Student: How does an antibody grip a surface where exposed methionines and leucines lie among acidic side chains? The greasy groups favor burial, while the carboxylates need water or polar partners. That is the problem posed by this site on a response regulator from Alphaproteobacteria.

The target is: MRVLIVEDEIMVAMLVEDLLTDLGCDVTGPAVSAETAVEAARSELVDFALLDVNLDGGTSFAAADVLRERGVPFAFVTGYGDQGVRPDLRDAPILSKPVDPRQLARTIAAAR

The starting antibody Fv is: VH: QVQLVQSGAEVKKPGSSVKVSCKASGYTSIFPLISWVRQAPGQGLEYLGIITSYGRRTNYNEKFKGRVTITADKSTSTAYMELSSLRSEDTAVYYCARIELEGGPGGGYSFVWGQGTMVTVSS VL: DVVMTQSPLSLPVTLGQPASISCRSSQSLLSSDGNILLYWFQQRPGQSPRRLIYKASNRSSGVPDRFSGSGSGTDFTLKISRVEAEDVGVYYCMQWDYFPLTFGQGTKLEIK

Structure prediction before any mutation:
Amino acid sequence: MRVLIVEDEIMVAMLVEDLLTDLGCDVTGPAVSAETAVEAARSELVDFALLDVNLDGGTSFAAADVLRERGVPFAFVTGYGDQGVRPDLRDAPILSKPVDPRQLARTIAAAR
Amino acid sequence: QVQLVQSGAEVKKPGSSVKVSCKASGYTSIFPLISWVRQAPGQGLEYLGIITSYGRRTNYNEKFKGRVTITADKSTSTAYMELSSLRSEDTAVYYCARIELEGGPGGGYSFVWGQGTMVTVSS
Amino acid sequence: DVVMTQSPLSLPVTLGQPASISCRSSQSLLSSDGNILLYWFQQRPGQSPRRLIYKASNRSSGVPDRFSGSGSGTDFTLKISRVEAEDVGVYYCMQWDYFPLTFGQGTKLEIK
Repeated sequence: MRVLIVEDEIMVAMLVEDLLTDLGCDVTGPAVSAETAVEAARSELVDFALLDVNLDGGTSFAAADVLRERGVPFAFVTGYGDQGVRPDLRDAPILSKPVDPRQLARTIAAAR
Repeated sequence: QVQLVQSGAEVKKPGSSVKVSCKASGYTSIFPLISWVRQAPGQGLEYLGIITSYGRRTNYNEKFKGRVTITADKSTSTAYMELSSLRSEDTAVYYCARIELEGGPGGGYSFVWGQGTMVTVSS
Repeated sequence: DVVMTQSPLSLPVTLGQPASISCRSSQSLLSSDGNILLYWFQQRPGQSPRRLIYKASNRSSGVPDRFSGSGSGTDFTLKISRVEAEDVGVYYCMQWDYFPLTFGQGTKLEIK
């Protein structure tokens, strides 16, 4: 399973990549800004994306819109619950920060 | 209580290599990172690199890229740092630091440091 | 590389008096979600460093409340409200918003 990570905190990205690799995923990213997240969402060949809500230069919502248009499923990562997610995107899974390995594993399993 | 125990002091000749181990004991229910930092005599702290707990992701300080290799063995809770092509300027105390994500509001990363390993490079 | 500059480098203080240590980064350390990836470490004589302050202003467990951190952007401060004999040592700021992780030069606190 190929997974795009959109995350601007370097230690969080490293930990998530390690967990995803342990789960048998191929990891692309991290994309660290709103602009690079849209670019990656448009161009990368991935099966799933894990999107931090807040990025350098904005949010990940434009990237989420691109992924939805391409039919690529995604989940959000947030420290603020679902209130920080644009209402029309709240049907996507939402993971709390700090990322729980068990929750991540369940989210990946559900996407397979 | 997480404790880090590093391997003992080493005296090395210029041009050789050194491999320092860092074994974690105690609580390990979270996926840690292990960073390596050195301190030359009378000097400040200098980052060498970092590795994830499964050993699949690393970052190296570019100053040392090509000379530093960091590995980890999750089954033994041990990380290793190998520095090659040693020079006298590499004489320092080498620390490992275990970095763990703390739970709770405001969450952060704990830093637990090993006791240090003195590496002396002399002819 | 992000350059971390501490001031002063030597800080003699009378017991019971306040102490203040400045740390300046060459780049802003604000993450997109408002986290400030600036840490303070204390190294007592002959000991390994220990974390005092994480995310610029949060005191580590077991650190006395006389220690406080503040600041944002590029300017950060560690304060000790009343210096005690056990506070002797070297204090380092560190950023990990960017690789490589970088430290300030250290501030040596001494009792005069």

Tutor: All structures and binding changes here are computed predictions, unconfirmed by measurement. H: and L: mark the binder's heavy and light chains, and residues without a prefix belong to the target. Numbering runs sequentially along each chain, not by an antibody scheme. Each mutant is compared with the incumbent, the best design so far.

Student: Tighter or looser binding after H:N59V?

Tutor: Looser, by prediction, so the starting design stays. H:N59, in CDR-H2, only grazes M14. Valine replaces its polar amide with a branched hydrocarbon, but the mutant has no reliably modelled pose, so contacts cannot explain the loss.

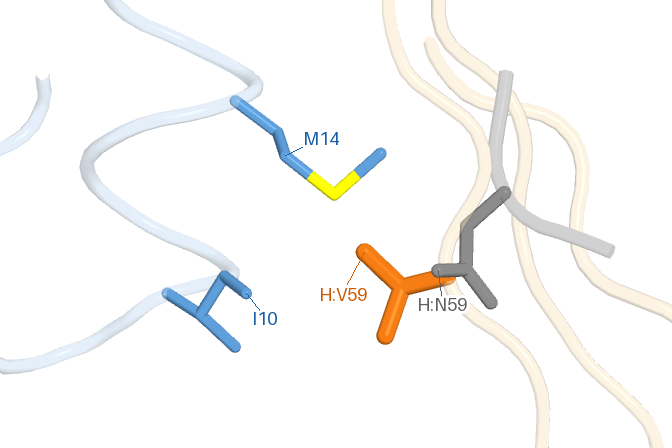
H:N59V near I10 and M14, with the old side chain in gray, the new one in orange and target residues in blue. Here and below, any dashes link polar atoms that lie close in one sampled model; the text counts only contacts that most of the models share.

Student: True or false: H:L101V would outperform the incumbent.

Tutor: False, the two are predicted to roughly tie. This CDR-H3 residue rests against P98 as either leucine or valine. The shorter hydrocarbon seems sufficient to meet the proline ring but offers no advantage, and leucine stays.

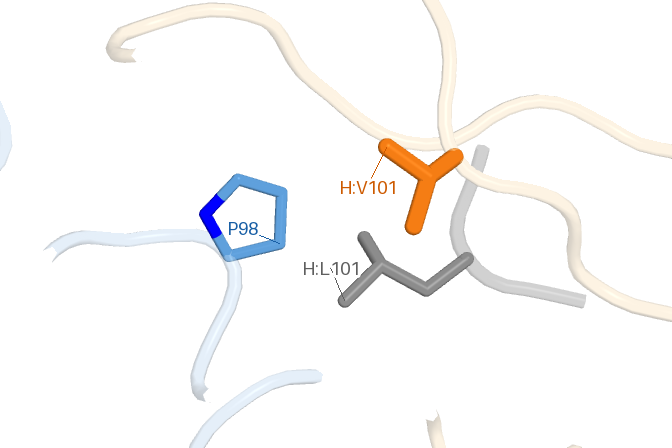
H:L101V beside P98.

Student: How does H:Y54K alter the interaction?

Tutor: It leaves predicted binding about the same. In CDR-H2, H:Y54 lies against D18 and D22 and hydrogen-bonds to D18 through its backbone. Lysine gives up the D18 contacts and forms a salt bridge with D22, while a backbone hydrogen bond appears between H:G106 and K97. The gains and losses may cancel. Tyrosine is retained.

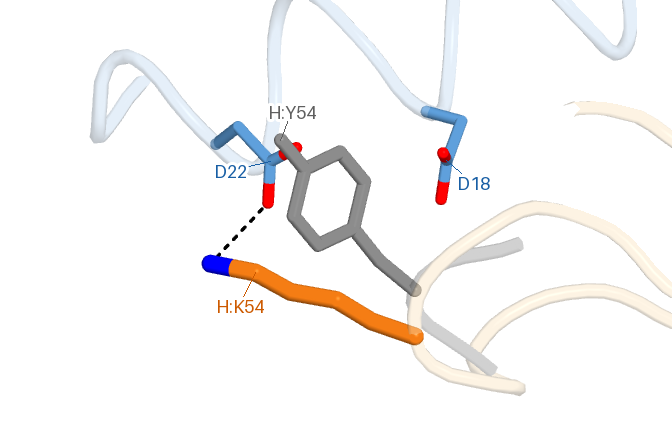
H:Y54K with D18 and D22.

Student: Is L:W96D/L:F99K worth making?

Tutor: Probably not; binding is predicted to fall sharply, and the pair is dropped. In CDR-L3, L:W96 covers M11, and L:F99 sits against I10 and M14. The mutant cannot be placed on the target with confidence. Burying charges against this nonpolar patch is probably costly, though the blame cannot be divided between the substitutions.

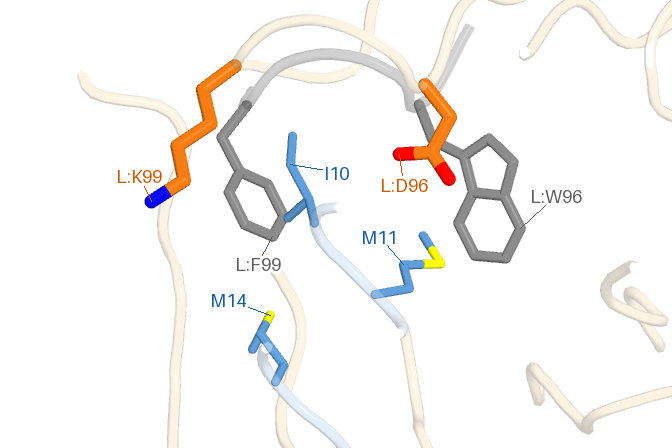
L:W96D/L:F99K facing I10, M11 and M14.

Student: Tighter or looser with L:W96I?

Tutor: Tighter in the prediction, and this mutant becomes the incumbent. Isoleucine still touches M11, as tryptophan does, but the surrounding packing shifts: H:I99 now meets M11, while H:I50 loses it. A smaller aliphatic side chain may let the methionine settle between the two chains better than the broad indole does.

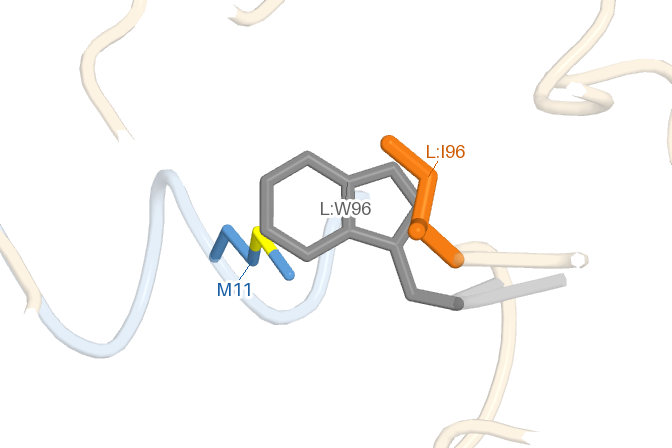
L:W96I beside M11.

Student: True or false: H:P32Y/L:Y98S would beat that design.

Tutor: True, it is predicted to bind better, and both substitutions carry forward. Their own contacts explain little: before and after, H:32 in CDR-H1 only brushes L15, and L:98 in CDR-L3 hardly reaches I10. Elsewhere, H:I30 gains contact with P101 and H:F31 adds packing against L15 and L19, while L:D33 loses a backbone hydrogen bond to Y80. Replacing the rigid proline might let CDR-H1 seat better, but neither substitution can be credited alone.

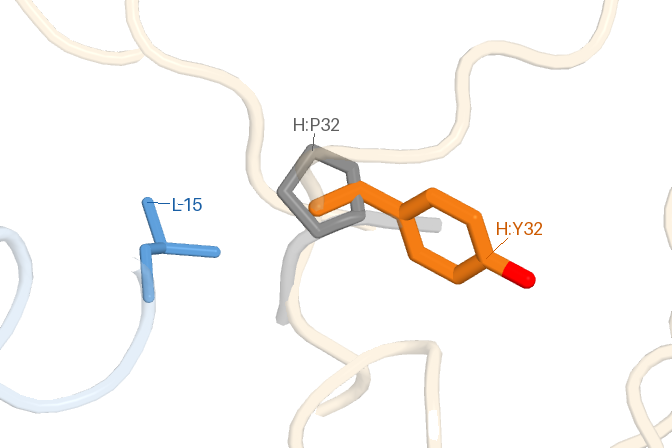
H:P32Y near L15.

Student: What does H:T52R do to the interaction?

Tutor: It greatly diminishes predicted binding, so threonine stays. H:T52, in CDR-H2, fits against M14 and D18 and hydrogen-bonds to D18. Arginine still touches both and adds a salt bridge with E17, but that hydrogen bond goes. H:I30 also loses P101, and H:F31 loses L15 and V99. The long side chain apparently disturbs neighboring packing that is worth more than the new charge pair.

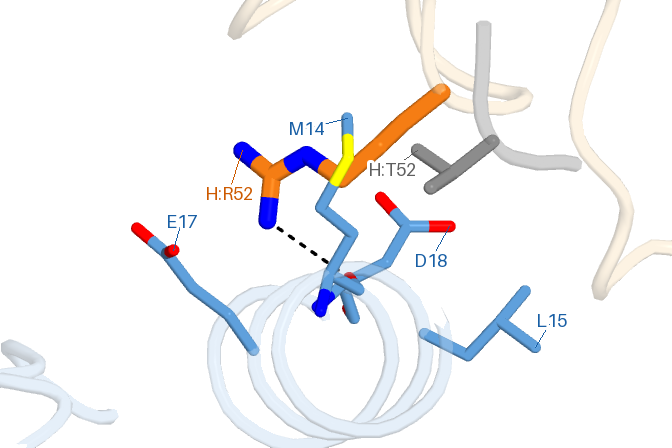
H:T52R among M14, L15, E17 and D18.

Student: I'm thinking about H:G103Y. Worth it?

Tutor: Probably, yes. A gain in binding is predicted, making this the incumbent. Glycine at this CDR-H3 position scarcely meets P98. Tyrosine lies along P98, V99 and D100 and hydrogen-bonds to the backbone of V99, while H:L101 picks up L15. Covering that target loop seems to outweigh losing the hydrogen bond from H:Y109 to the V12 backbone and the contacts of L:S31 with E9.

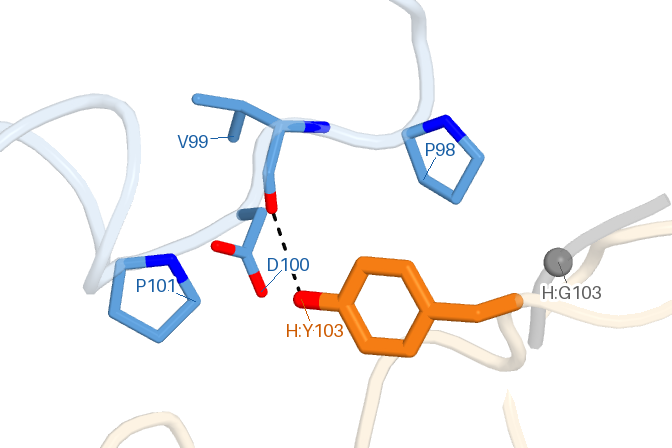
H:G103Y alongside P98, V99, D100 and P101.

Student: Does L:I96M make binding tighter or looser?

Tutor: Neither, really, in the prediction. Methionine contacts M11 just as isoleucine does. H:I50 and L:F99 gain contact with M11 as H:I99 loses it, and H:R57 adds a hydrogen bond to T21. This spot seems to accept either nonaromatic hydrophobic residue, and isoleucine remains.

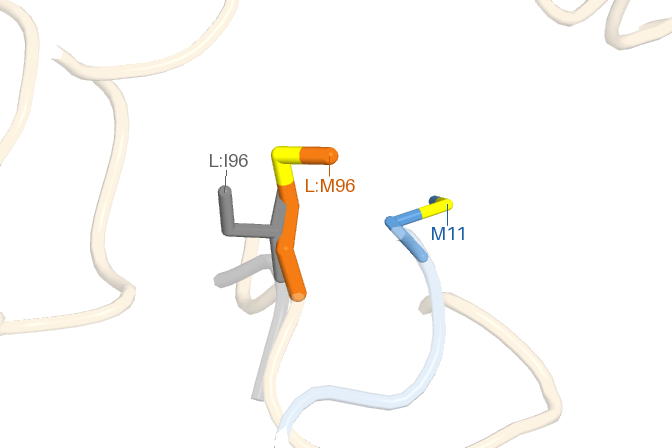
L:I96M next to M11.

Student: True or false: H:Y32L/H:S53V would outperform the incumbent.

Tutor: False, it is expected to bind less well, and neither substitution is kept. Leucine at H:32, like tyrosine, only skims L15. In CDR-H2, H:S53 has a backbone hydrogen bond to D18, whereas valine hardly touches that residue. H:L33 also loses M11, although H:R57 bonds to T21 and L:S31 regains E9. Valine might distort the loop beside D18, or CDR-H1 might miss the aromatic ring; the pair cannot tell us which.

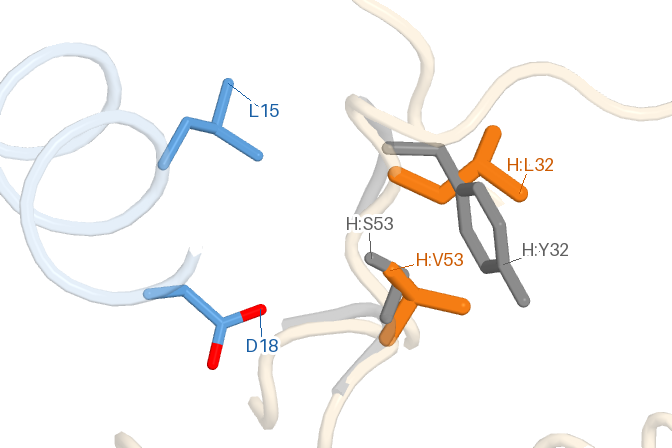
H:Y32L/H:S53V with L15 and D18.

Student: How does H:F31Y change the interaction?

Tutor: The modelled interaction is much weaker, so phenylalanine stays. H:F31, in CDR-H1, nestles among L15, V16, L19, V99 and P101. Tyrosine keeps L19 and P101 and hydrogen-bonds to D22, but leaves the others. H:R56 also loses its salt bridge with D22 and its backbone hydrogen bond to D18. The hydroxyl probably suits this nonpolar pocket poorly and draws the ring toward the acid. New contacts elsewhere, including H:Y103 with P101, do not compensate.

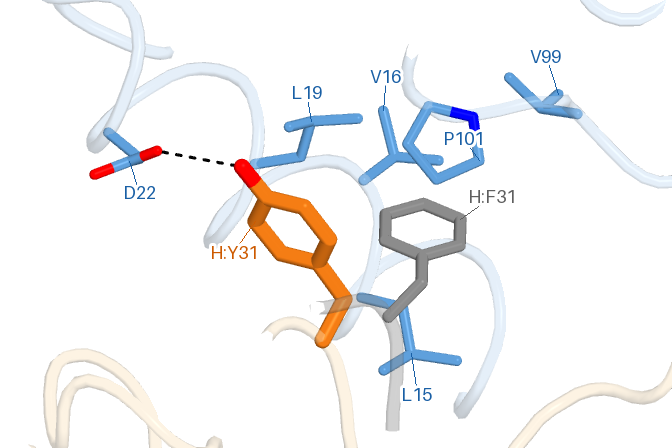
H:F31Y amid L15, V16, L19, D22, V99 and P101.

Student: Would H:Y32F be worthwhile?

Tutor: Not for binding; no real change is expected, and tyrosine is kept. Either ring makes only glancing contact with L15, so the hydroxyl appears dispensable. L:D33 no longer sits close to the like-charged D8, but that brings no evident benefit.

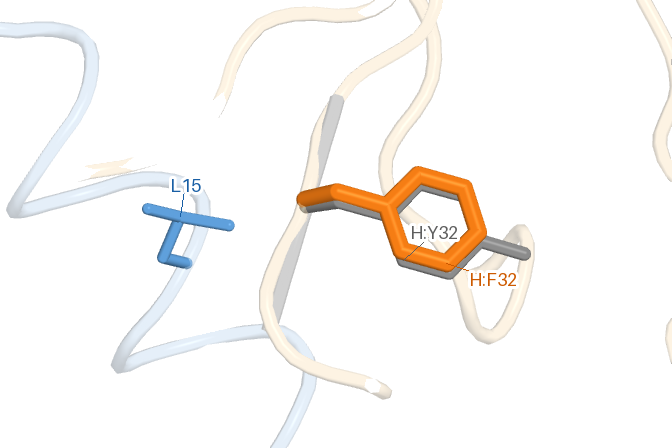
H:Y32F near L15.

Student: Tighter or looser after H:Y54H?

Tutor: Neither; computed binding is about level, so the incumbent stands. Histidine preserves tyrosine's packing and hydrogen bonds with D18 and D22 and adds a side-chain hydrogen bond to D18. Meanwhile, H:R57 bonds to T21 and H:F31 loses V16. Together with the lysine mutant, this suggests that several side chains able to donate hydrogen bonds serve similarly beside these acids.

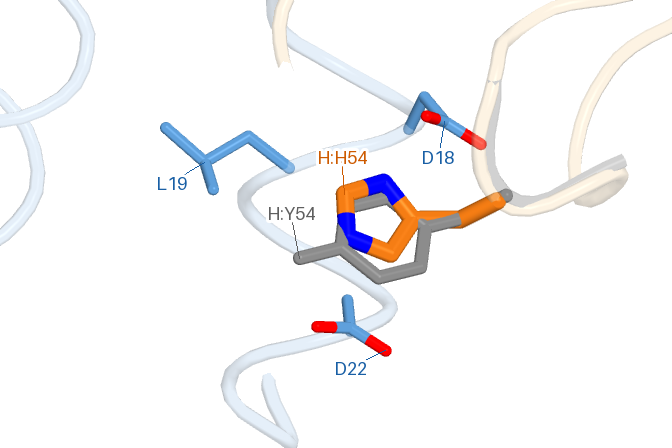
H:Y54H with D18, L19 and D22.

Student: True or false: H:I99F would improve on the incumbent.

Tutor: False, it is predicted to underperform, and isoleucine stays. Both residues contact M11 from CDR-H3. In the light chain, L:S31 regains E9, and L:S32 trades a hydrogen bond to the N54 backbone for one to the L55 backbone. These contacts do not clearly explain the loss, though the larger ring may crowd the space around M11.

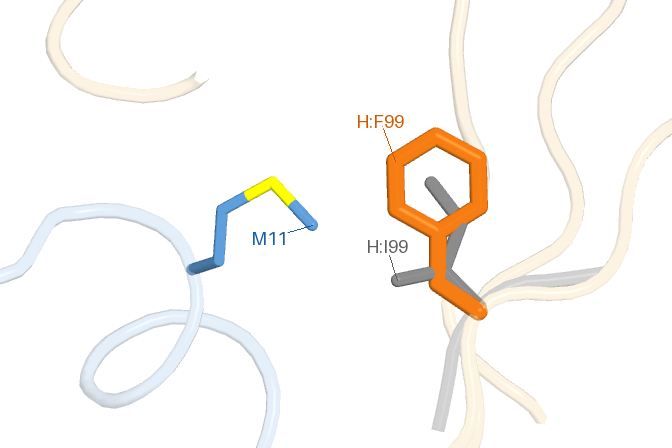
H:I99F beside M11.

Student: Which design comes out best overall?

Tutor: The one carrying H:P32Y/H:G103Y/L:W96I/L:Y98S. It is predicted to bind far better than the start, and its interface is modelled with confidence.

Its sequence is: VH: QVQLVQSGAEVKKPGSSVKVSCKASGYTSIFYLISWVRQAPGQGLEYLGIITSYGRRTNYNEKFKGRVTITADKSTSTAYMELSSLRSEDTAVYYCARIELEYGPGGGYSFVWGQGTMVTVSS VL: DVVMTQSPLSLPVTLGQPASISCRSSQSLLSSDGNILLYWFQQRPGQSPRRLIYKASNRSSGVPDRFSGSGSGTDFTLKISRVEAEDVGVYYCMQIDSFPLTFGQGTKLEIK

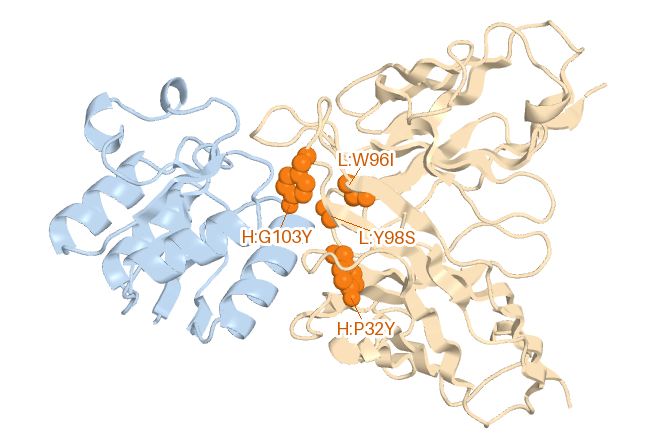
The whole final complex, with the target in pale blue, the binder in pale orange and side chains that differ from the start as orange spheres.

Student: So what does this target want from a binder?

Tutor: The predictions favor well-fitted nonpolar side chains over its hydrophobic patches. That means phenylalanine at H:31 for the pocket around L15 and L19, and isoleucine at H:99 with isoleucine or methionine at L:96 around M11. L:F99 covers I10 and M14. Along the P98 loop, they favor tyrosine at H:103 and accept leucine or valine at H:101.

The acidic residues take polar partners. Compact threonine at H:52 bonds to D18, while H:54 tolerates tyrosine, histidine or lysine. H:R56 and H:R57 pair with D22 and E17, and CDR-L1 bonds to D8 and E9, though no substitution tests those contacts directly. Either tyrosine or phenylalanine serves at H:32.

The predictions disfavor charges at L:96 and L:99 together, a hydroxyl on the H:31 ring, arginine at H:52, aromatic bulk at H:99 or L:96, valine at H:59, and the H:Y32L/H:S53V pair. They favor preserving the hydrophobic packing over adding a salt bridge or hydrogen bond at its expense.